The site considered here on adenosylcobinamide kinase posed a mixed chemical problem: a binder had to cover a glycine-rich loop bearing positive charges, several acidic side chains and exposed aromatic rings with one continuous surface. Every statement about binding below rests on computation rather than experiment, as does every structure.

Target sequence: MAPSVGRGRFCGVLTLVIGGARSGKSRYAEGLLRDRTDVTYVATGYPGDADDAAWAERVRVHQERRPVSWGSIETLDVARMASEPGGPLLVDCLTLWLTRIMDGHDCWSDEGWARNQAGFRLEVADFVDTLAHAGRDVVLVTNEVGQGVIPADPGTRRFVDEMGALNAAVAAVANDVVWCVAGRTVRL

Starting sequence of the 63-residue minibinder: GSDEDRAAIYDALIQRVRDLGGTPEHIRFFQSLSAFLLAIDDDDNLDDDKGTMLHFIERVVLQ

Predicted structure:
């Protein structure tokens, strides 16, 4: 096996796929790995309410788009998985990962943020550092947040700021950064 | 279409806050965060947006 191109010996290739609404970023990320049989798809959010039949059908159709050979897991332990040997990871998405990490650190209120931001920032920094030295190929999907209106709500504004910072930090250590816009792609 | 789906998800999320007895502060916060996430995300991710926001609502309001 040829050595991977990346940071340090034995590191996998880290690819960041970034785009906005209707950019095609998830489909593009899946396409990068479509010929592989050993991919693990990592969902960072929770699935929606299965009791709504119309919604459950949309979820089923979306899941069936991916190859049947791929594994699937819902977890926040992306860094741990990235450190372990194995086939590529497809992580969809950093947006929901960050949302859940901020919730776990009580980052939504001003009081919680004042208390917890240092611990939150250390966890994010450790996550980025672990990805920079991943032992397997990793494709991360994220949302671009720098193009829109600044929200008035302090908790939401904080999320926008931290998402932008996370995207920049990951981009700085990624081997490839691909911007998806209007169904097209630009390598950054 | 996709805009109708986003609106339906938003309404369901805010109704969940009300159903659990959320305060006006809960409603304001979840209105803001839900609207933002749904606006920036792809059609492919809307189910995960809904599920994740429902989880947050339950954790925050029921604490």
């Amino acid at each position: 096996m040829a050595p991977s191109v990346g940071r340090g010996r034995f590191c996998g290739v880290l690819t960041l796929v970034i785009g906005g609404a209707r950019s095609g970023k998830s489909r593009y990320a899946e396409g990068l790995l479509r010929d592989r049989t050993d991919v693990t798809y990592v969902a960072t959010g929770y699935p929606g309410d299965a009791d709504d039949a119309a919604w459950a059908e949309r979820v089923r159709v979306h899941q069936e788009r991916r190859p049947v050979s791929w594994g699937s897991i819902e977890t926040l332990d992306v860094a741990r998985m990235a450190s372990e040997p194995g086939g590529p990871l497809l992580v969809d998405c950093l947006t929901l990962w960050l949302t859940r990490i901020m919730d776990g650190h009580d980052c939504w209120s001003d009081e919680g943020w004042a208390r917890n931001q240092a611990g939150f920032r250390l966890e994010v920094a450790d996550f980025v550092d672990t990805l920079a030295h991943a032992g397997r190929d990793v494709v991360l999907v994220t949302n671009e947040v720098g193009q829109g209106v600044i929200p008035a709500d302090p908790g939401t504004r904080r999320f926008v700021d931290e998402m932008g910072a996370l995207n920049a930090a990951v981009a700085a250590v990624a081997n490839d950064v691909v911007w998806c816009v209007a169904g097209r792609t630009v390598r950054l | 279409g996709s805009d109708e789906d986003r609106a339906a998800i938003y309404d369901a999320l805010i109704q969940r806050v009300r159903d659990l007895g959320g305060t006006p502060e809960h409603i304001r916060f979840f209105q803001s965060l839900s609207a933002f996430l749904l606006a920036i995300d792809d059609d492919d991710n809307l189910d995960d947006d809904k599920g994740t926001m429902l989880h947050f609502i339950e954790r925050v309001v029921l604490q």

In the starting model, the binder's first helix lay against Arg22 and Trp55 of the target. Its second helix met Trp108 and the surface around Phe159, while the following loop and third helix ran from Lys25 past Tyr46 to Asp103. Each mutant was made from, and compared with, the template, meaning the best design at that point.

## Mutant 1: N45D

The binder was altered by N45D in the third helix, where Asn45 hydrogen-bonded to the target's Asp92. Its predicted grip was thereby greatly loosened, and the template was retained. The mutant could not be placed reliably on the target. Aspartate lacks the amide's hydrogen-bond donor, and its charge probably repelled Asp92.

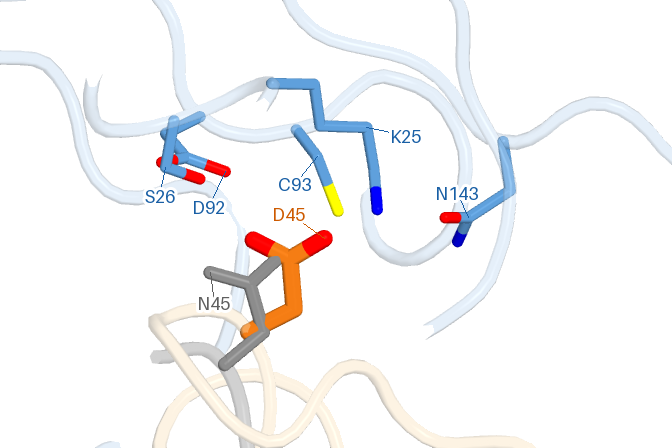
N45D laid onto the template's pose, with the old side chain gray, the new one orange, and target residues, including Lys25, Asp92 and Asn143, blue. In every panel, a dashed line is a polar contact in that particular model; the text goes by what most predictions agree on, which may be fewer bonds.

## Mutant 2: D47H

D47H replaced a third-helix aspartate that hydrogen-bonded to the target's Trp55 and Gly48 backbone and rested against Trp55 and Val59. Its basic effect was to reduce predicted binding sharply, and it was discarded. No dependable bound model emerged. A bulkier, mostly neutral imidazole presumably could not reproduce the carboxylate's hydrogen bonds.

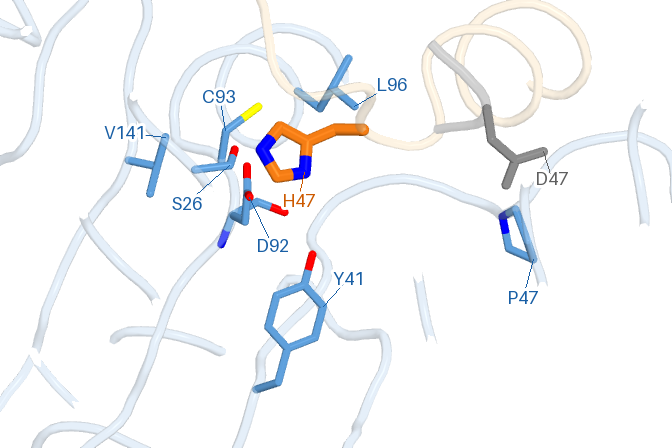
D47H superimposed on the template's pose, with target residues including Tyr41, Pro47 and Asp92.

## Mutant 3: L46I

L46I exchanged the third-helix leucine lying against the target's Trp55 for its isomer. Relative to the template, the mutant was a poorer predicted binder and was set aside. Its position on the target was uncertain. As size and hydrophobicity were conserved, shape was the likely cause: branching nearer the backbone may have suited the helix or the indole less well.

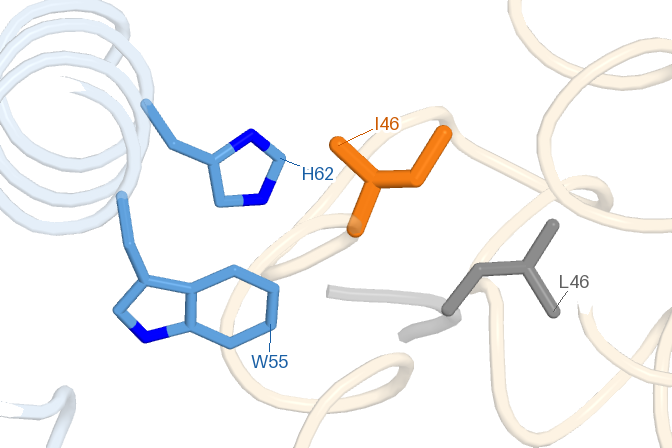
L46I beside the target's Trp55 and His62.

## Mutant 4: D42H

D42H changed a binder loop residue that formed a salt bridge with the target's Lys25 and a hydrogen bond to the Arg22 backbone. With this mutation, computed binding weakened severely, so Asp42 stayed. The modelling gave no trustworthy complex. Glycine-rich loops followed by lysine commonly cradle anions, and histidine probably left this one without a complementary charge.

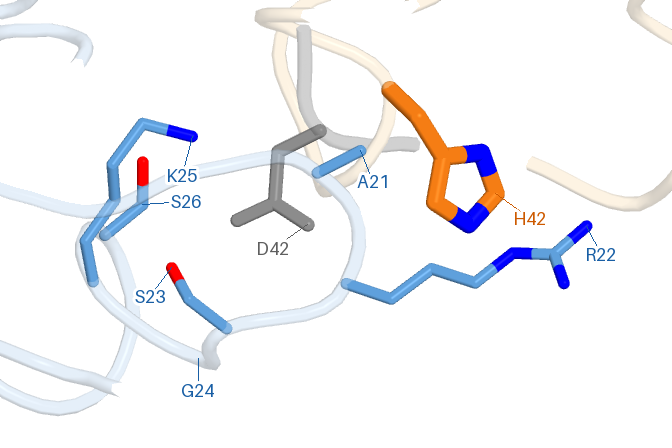
D42H with the target segment from Ala21 to Ser26.

## Mutant 5: F56V

The third helix was altered by F56V, where Phe56 had leaned on the target's Asp103 and Trp108. The binder's modelled grip was thereby greatly tightened, and the mutant became the template.

Val56 kept the same partners. Elsewhere, the binder's Phe29 and Thr52 reached the target's Gly155 and Thr99, respectively, and its Asp41 gained a hydrogen bond to Asn143, although its Leu37 lost contact with Phe159. The smaller hydrophobic side chain may have let the helices settle more closely onto the target.

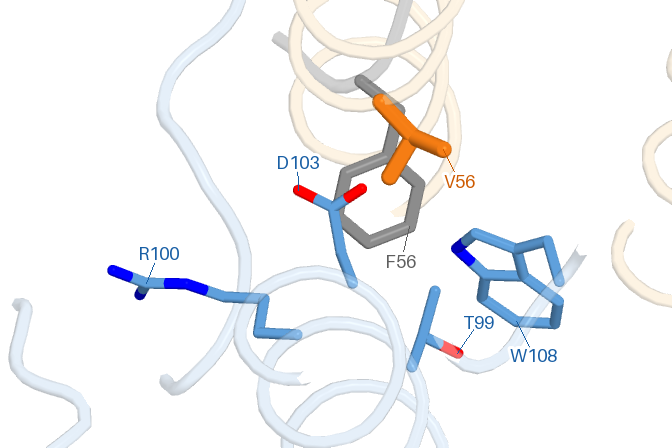
F56V among the target's Thr99, Arg100, Asp103 and Trp108.

## Mutant 6: D5I

D5I replaced a first-helix aspartate that only grazed the target's Arg58. What it did, in essence, was boost predicted binding, and it was carried forward.

Ile5 lay against the target's Trp55 and Arg58, so the gain plausibly came from covering their nonpolar surfaces. The binder's Phe29 also met Asp153, and its Asn45 and Asp47 recovered hydrogen bonds to Asp92 and Trp55, while its Ile40 and Asp41 lost theirs to Asn143.

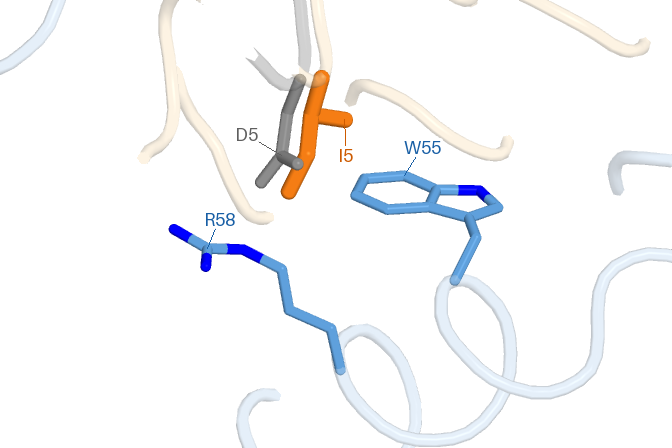
D5I next to the target's Trp55 and Arg58.

## Mutant 7: D48Y

D48Y enlarged a third-helix residue in marginal contact with the target's Ala43, Tyr46, Pro47 and Leu96. The mutant was predicted to bind about as well as the template, which remained in place. Tyr48 covered the target's Ala43, Gly45, Tyr46, Pro47 and Glu74 and hydrogen-bonded to that glutamate. The cost of stripping water from polar groups may have offset these additions.

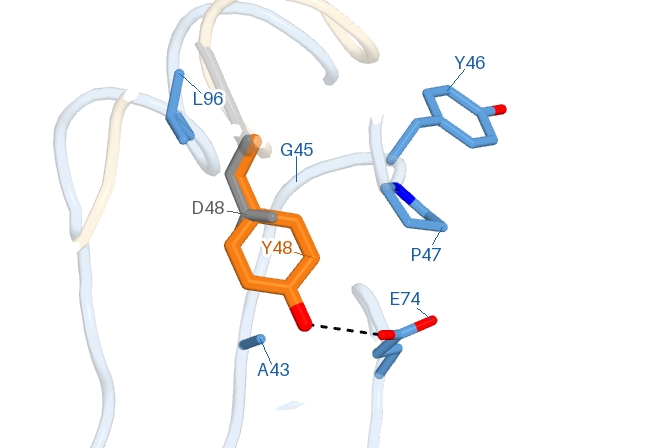
D48Y with target residues including Ala43, Tyr46, Pro47 and Glu74.

## Mutant 8: D48W

D48W put an indole in place of the same lightly engaged aspartate. With it, computed binding held roughly steady, and Asp48 was kept. Trp48 covered the same patch as tyrosine, without the hydrogen bond. The binder's Phe36 gained contact with the target's Pro151, while its Asp47 lost the bond to Trp55. For neither aromatic residue did broader contact bring a predicted advantage.

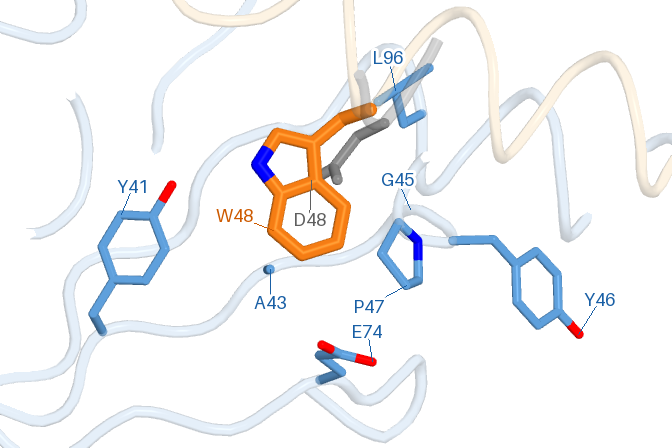
D48W with target residues including Tyr41, Tyr46, Pro47 and Glu74.

## Mutant 9: F29H

The binder was altered by F29H in the second helix, whose phenyl ring touched the target's Trp108, Asp153 and Gly155. Its predicted hold was thereby much loosened, and the mutation was dropped. No bound arrangement could be assigned with confidence. The smaller, more polar ring was probably a poor substitute against the indole and the exposed glycine.

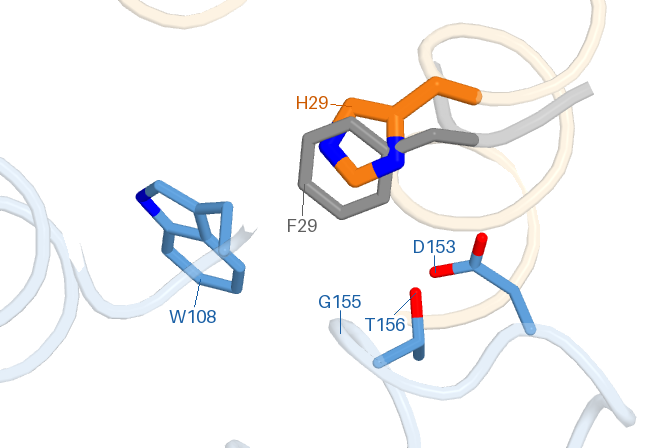
F29H near the target's Trp108, Asp153, Gly155 and Thr156.

## Mutant 10: R59F

R59F removed a third-helix arginine that lay along the target's Asp103, hydrogen-bonded to its backbone, and formed salt bridges with Asp103 and Asp106. Its net effect was to reduce modelled binding, so the template stood.

Phe59 still touched Asp103 but made no polar interactions. That loss apparently outweighed gains elsewhere, where the binder's Phe36, Ile40 and Lys50 engaged the target's Pro151, Asn143 and Trp55, respectively.

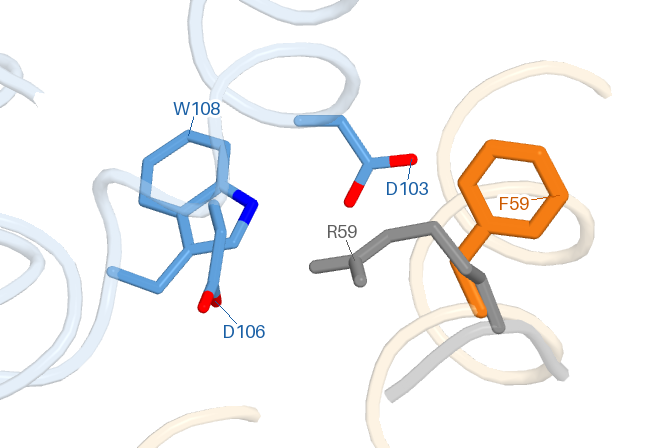
R59F beside the target's Asp103, Asp106 and Trp108.

## Mutant 11: F29I

F29I substituted an aliphatic side chain for the binder's ring against the target's Trp108, Asp153 and Gly155. Relative to the template, it gave a far poorer predicted binder and was not adopted. The geometry of the complex was unresolved. Taken with F29H, this suggested that neither hydrophobicity nor aromaticity alone sufficed, and that a broad, flat, nonpolar ring fitted best.

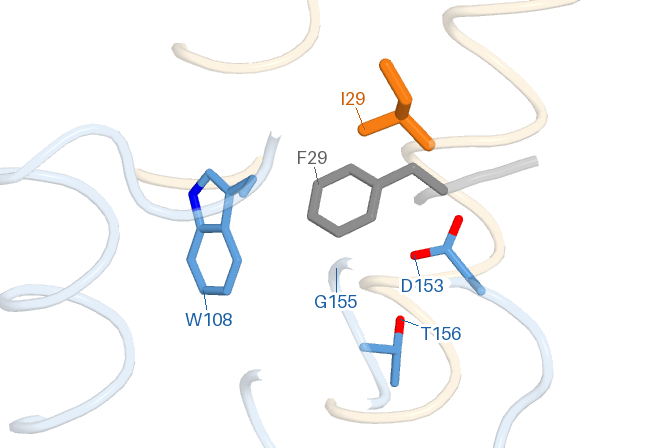
F29I overlaid on the template's pose, with the target's Trp108, Asp153, Gly155 and Thr156.

## Mutant 12: D41I

D41I changed a binder loop aspartate that had paired with the target's Lys25 in the starting model, but in the template merely brushed Ala21, Cys93 and Asn143. With this mutation, predicted binding improved, and the mutant became the template.

Ile41 nestled against the target's Thr95 and Leu96. The binder's Ile40 regained its backbone hydrogen bond to Asn143, and its Asp44 met Ser26. Trading a poorly paired charge for nonpolar contact was the likely benefit.

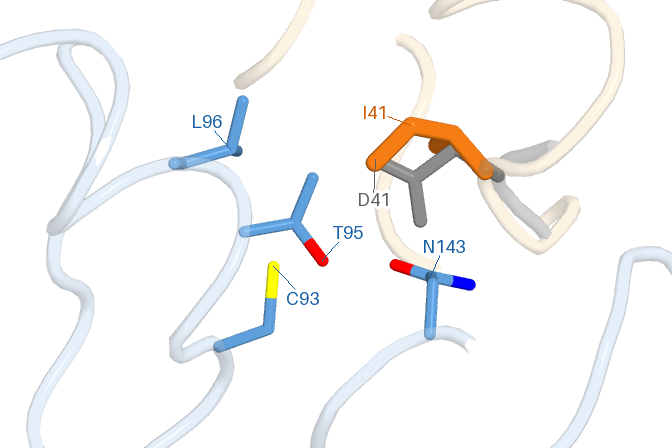
D41I among the target's Cys93, Thr95, Leu96 and Asn143.

## Mutant 13: A8G

The first helix was altered by A8G, at an alanine with no persistent target contact. The computed grip was left much as it was, and the template did not change. Gly8 likewise found no lasting partner, which suggested that the methyl group contributed little to the interface.

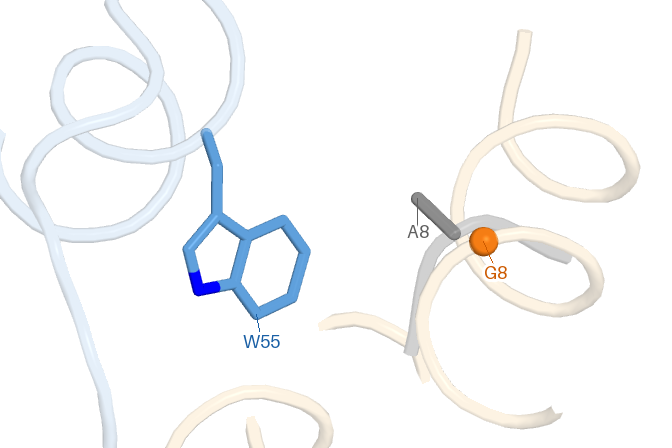
A8G shown with the target's Trp55.

## Mutant 14: G51L

G51L added a side chain to a third-helix glycine that skimmed the target's Tyr46, Pro47 and Gly48. What it did was cut predicted binding drastically, and Gly51 was retained. No convincing placement was obtained. The target loop probably passed too close to admit leucine, so the sparse contact of a glycine need not imply free space.

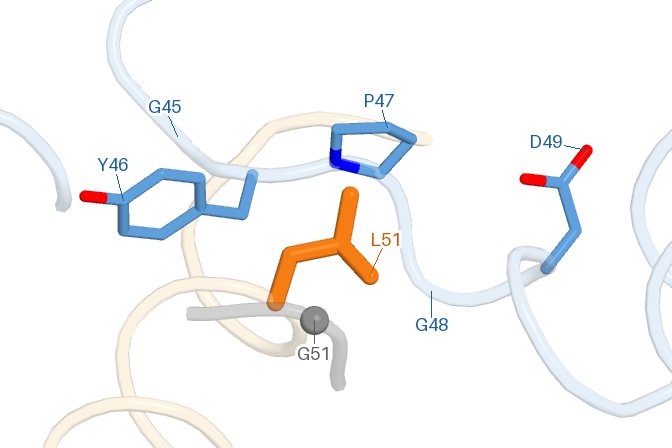
G51L laid onto the template's pose, with the target loop from Gly45 to Asp49.

## Mutant 15: V56E

V56E introduced a charge where the binder's valine met the target's Asp103 and Trp108. Compared with the template, the mutant was a much poorer binder in the calculations, and valine stayed. Its bound orientation could not be established. Glutamate would be expected both to repel Asp103 and to offer Trp108 a less suitable surface.

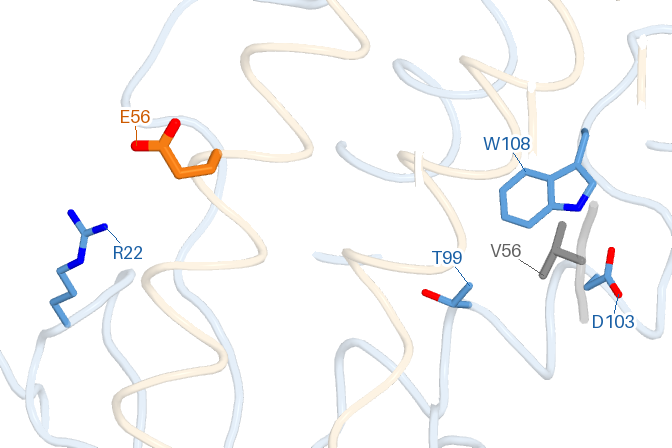
V56E superimposed on the template's pose, with target residues including Thr99, Asp103 and Trp108.

## Mutant 16: R59K

R59K conserved the charge of the binder arginine that bridged the target's Asp103 and Asp106 and bonded to the Asp103 backbone. With lysine, predicted binding held about level, and the template was kept. Lys59 preserved the backbone hydrogen bond but not the salt bridges. Set beside R59F, this implied that a positively charged donor mattered more than those particular ion pairs.

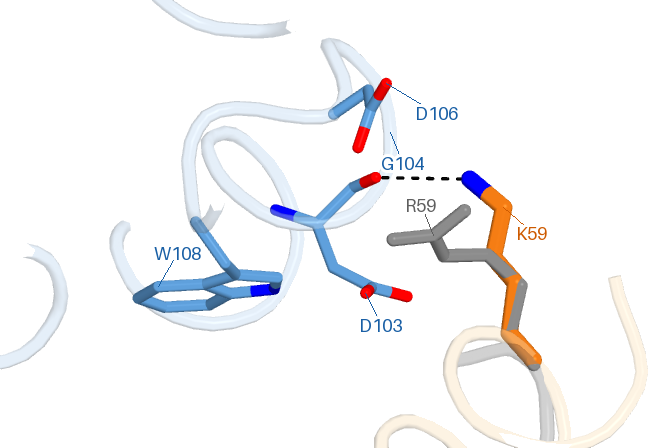
R59K near the target's Asp103, Gly104, Asp106 and Trp108.

## The resulting design and the target's preferences

The best design combined F56V, D5I and D41I. It was predicted to bind far better than the starting sequence, and its interface was modelled with confidence.

Final sequence: GSDEIRAAIYDALIQRVRDLGGTPEHIRFFQSLSAFLLAIIDDDNLDDDKGTMLHVIERVVLQ

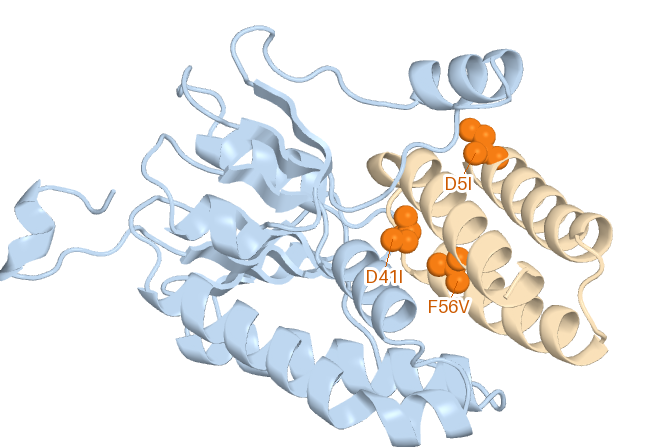
The whole final complex, with the target pale blue, the binder pale orange, and the side chains introduced by D5I, D41I and F56V as orange spheres.

The predictions favored a binder with a precisely matched polar center: Asp42 against the target's Lys25 and Arg22 backbone, Asn45 as a neutral partner for Asp92, and Asp47 bonded to Gly48 and Trp55. Toward the edge, they favored arginine or lysine at binder position 59, facing the target's Asp103.

Around these polar contacts, they favored nonpolar side chains of particular shapes. The target's Trp108 was best served by phenylalanine at binder position 29 but by compact valine at 56. Its Trp55 was suited by isoleucine at 5 and leucine at 46, and its Thr95 and Leu96 by isoleucine at 41. The binder's Phe36, Ile40 and Thr52 also sat in the modelled interface, although no substitution tested them.

The predictions disfavored histidine in place of the binder's Asp42 or Asp47, acidic residues at 45 or 56 opposite target aspartates, phenylalanine at 59, and bulk in place of Gly51. Aromatic residues at 48 and glycine at 8 were tolerated, but brought no clear computed gain.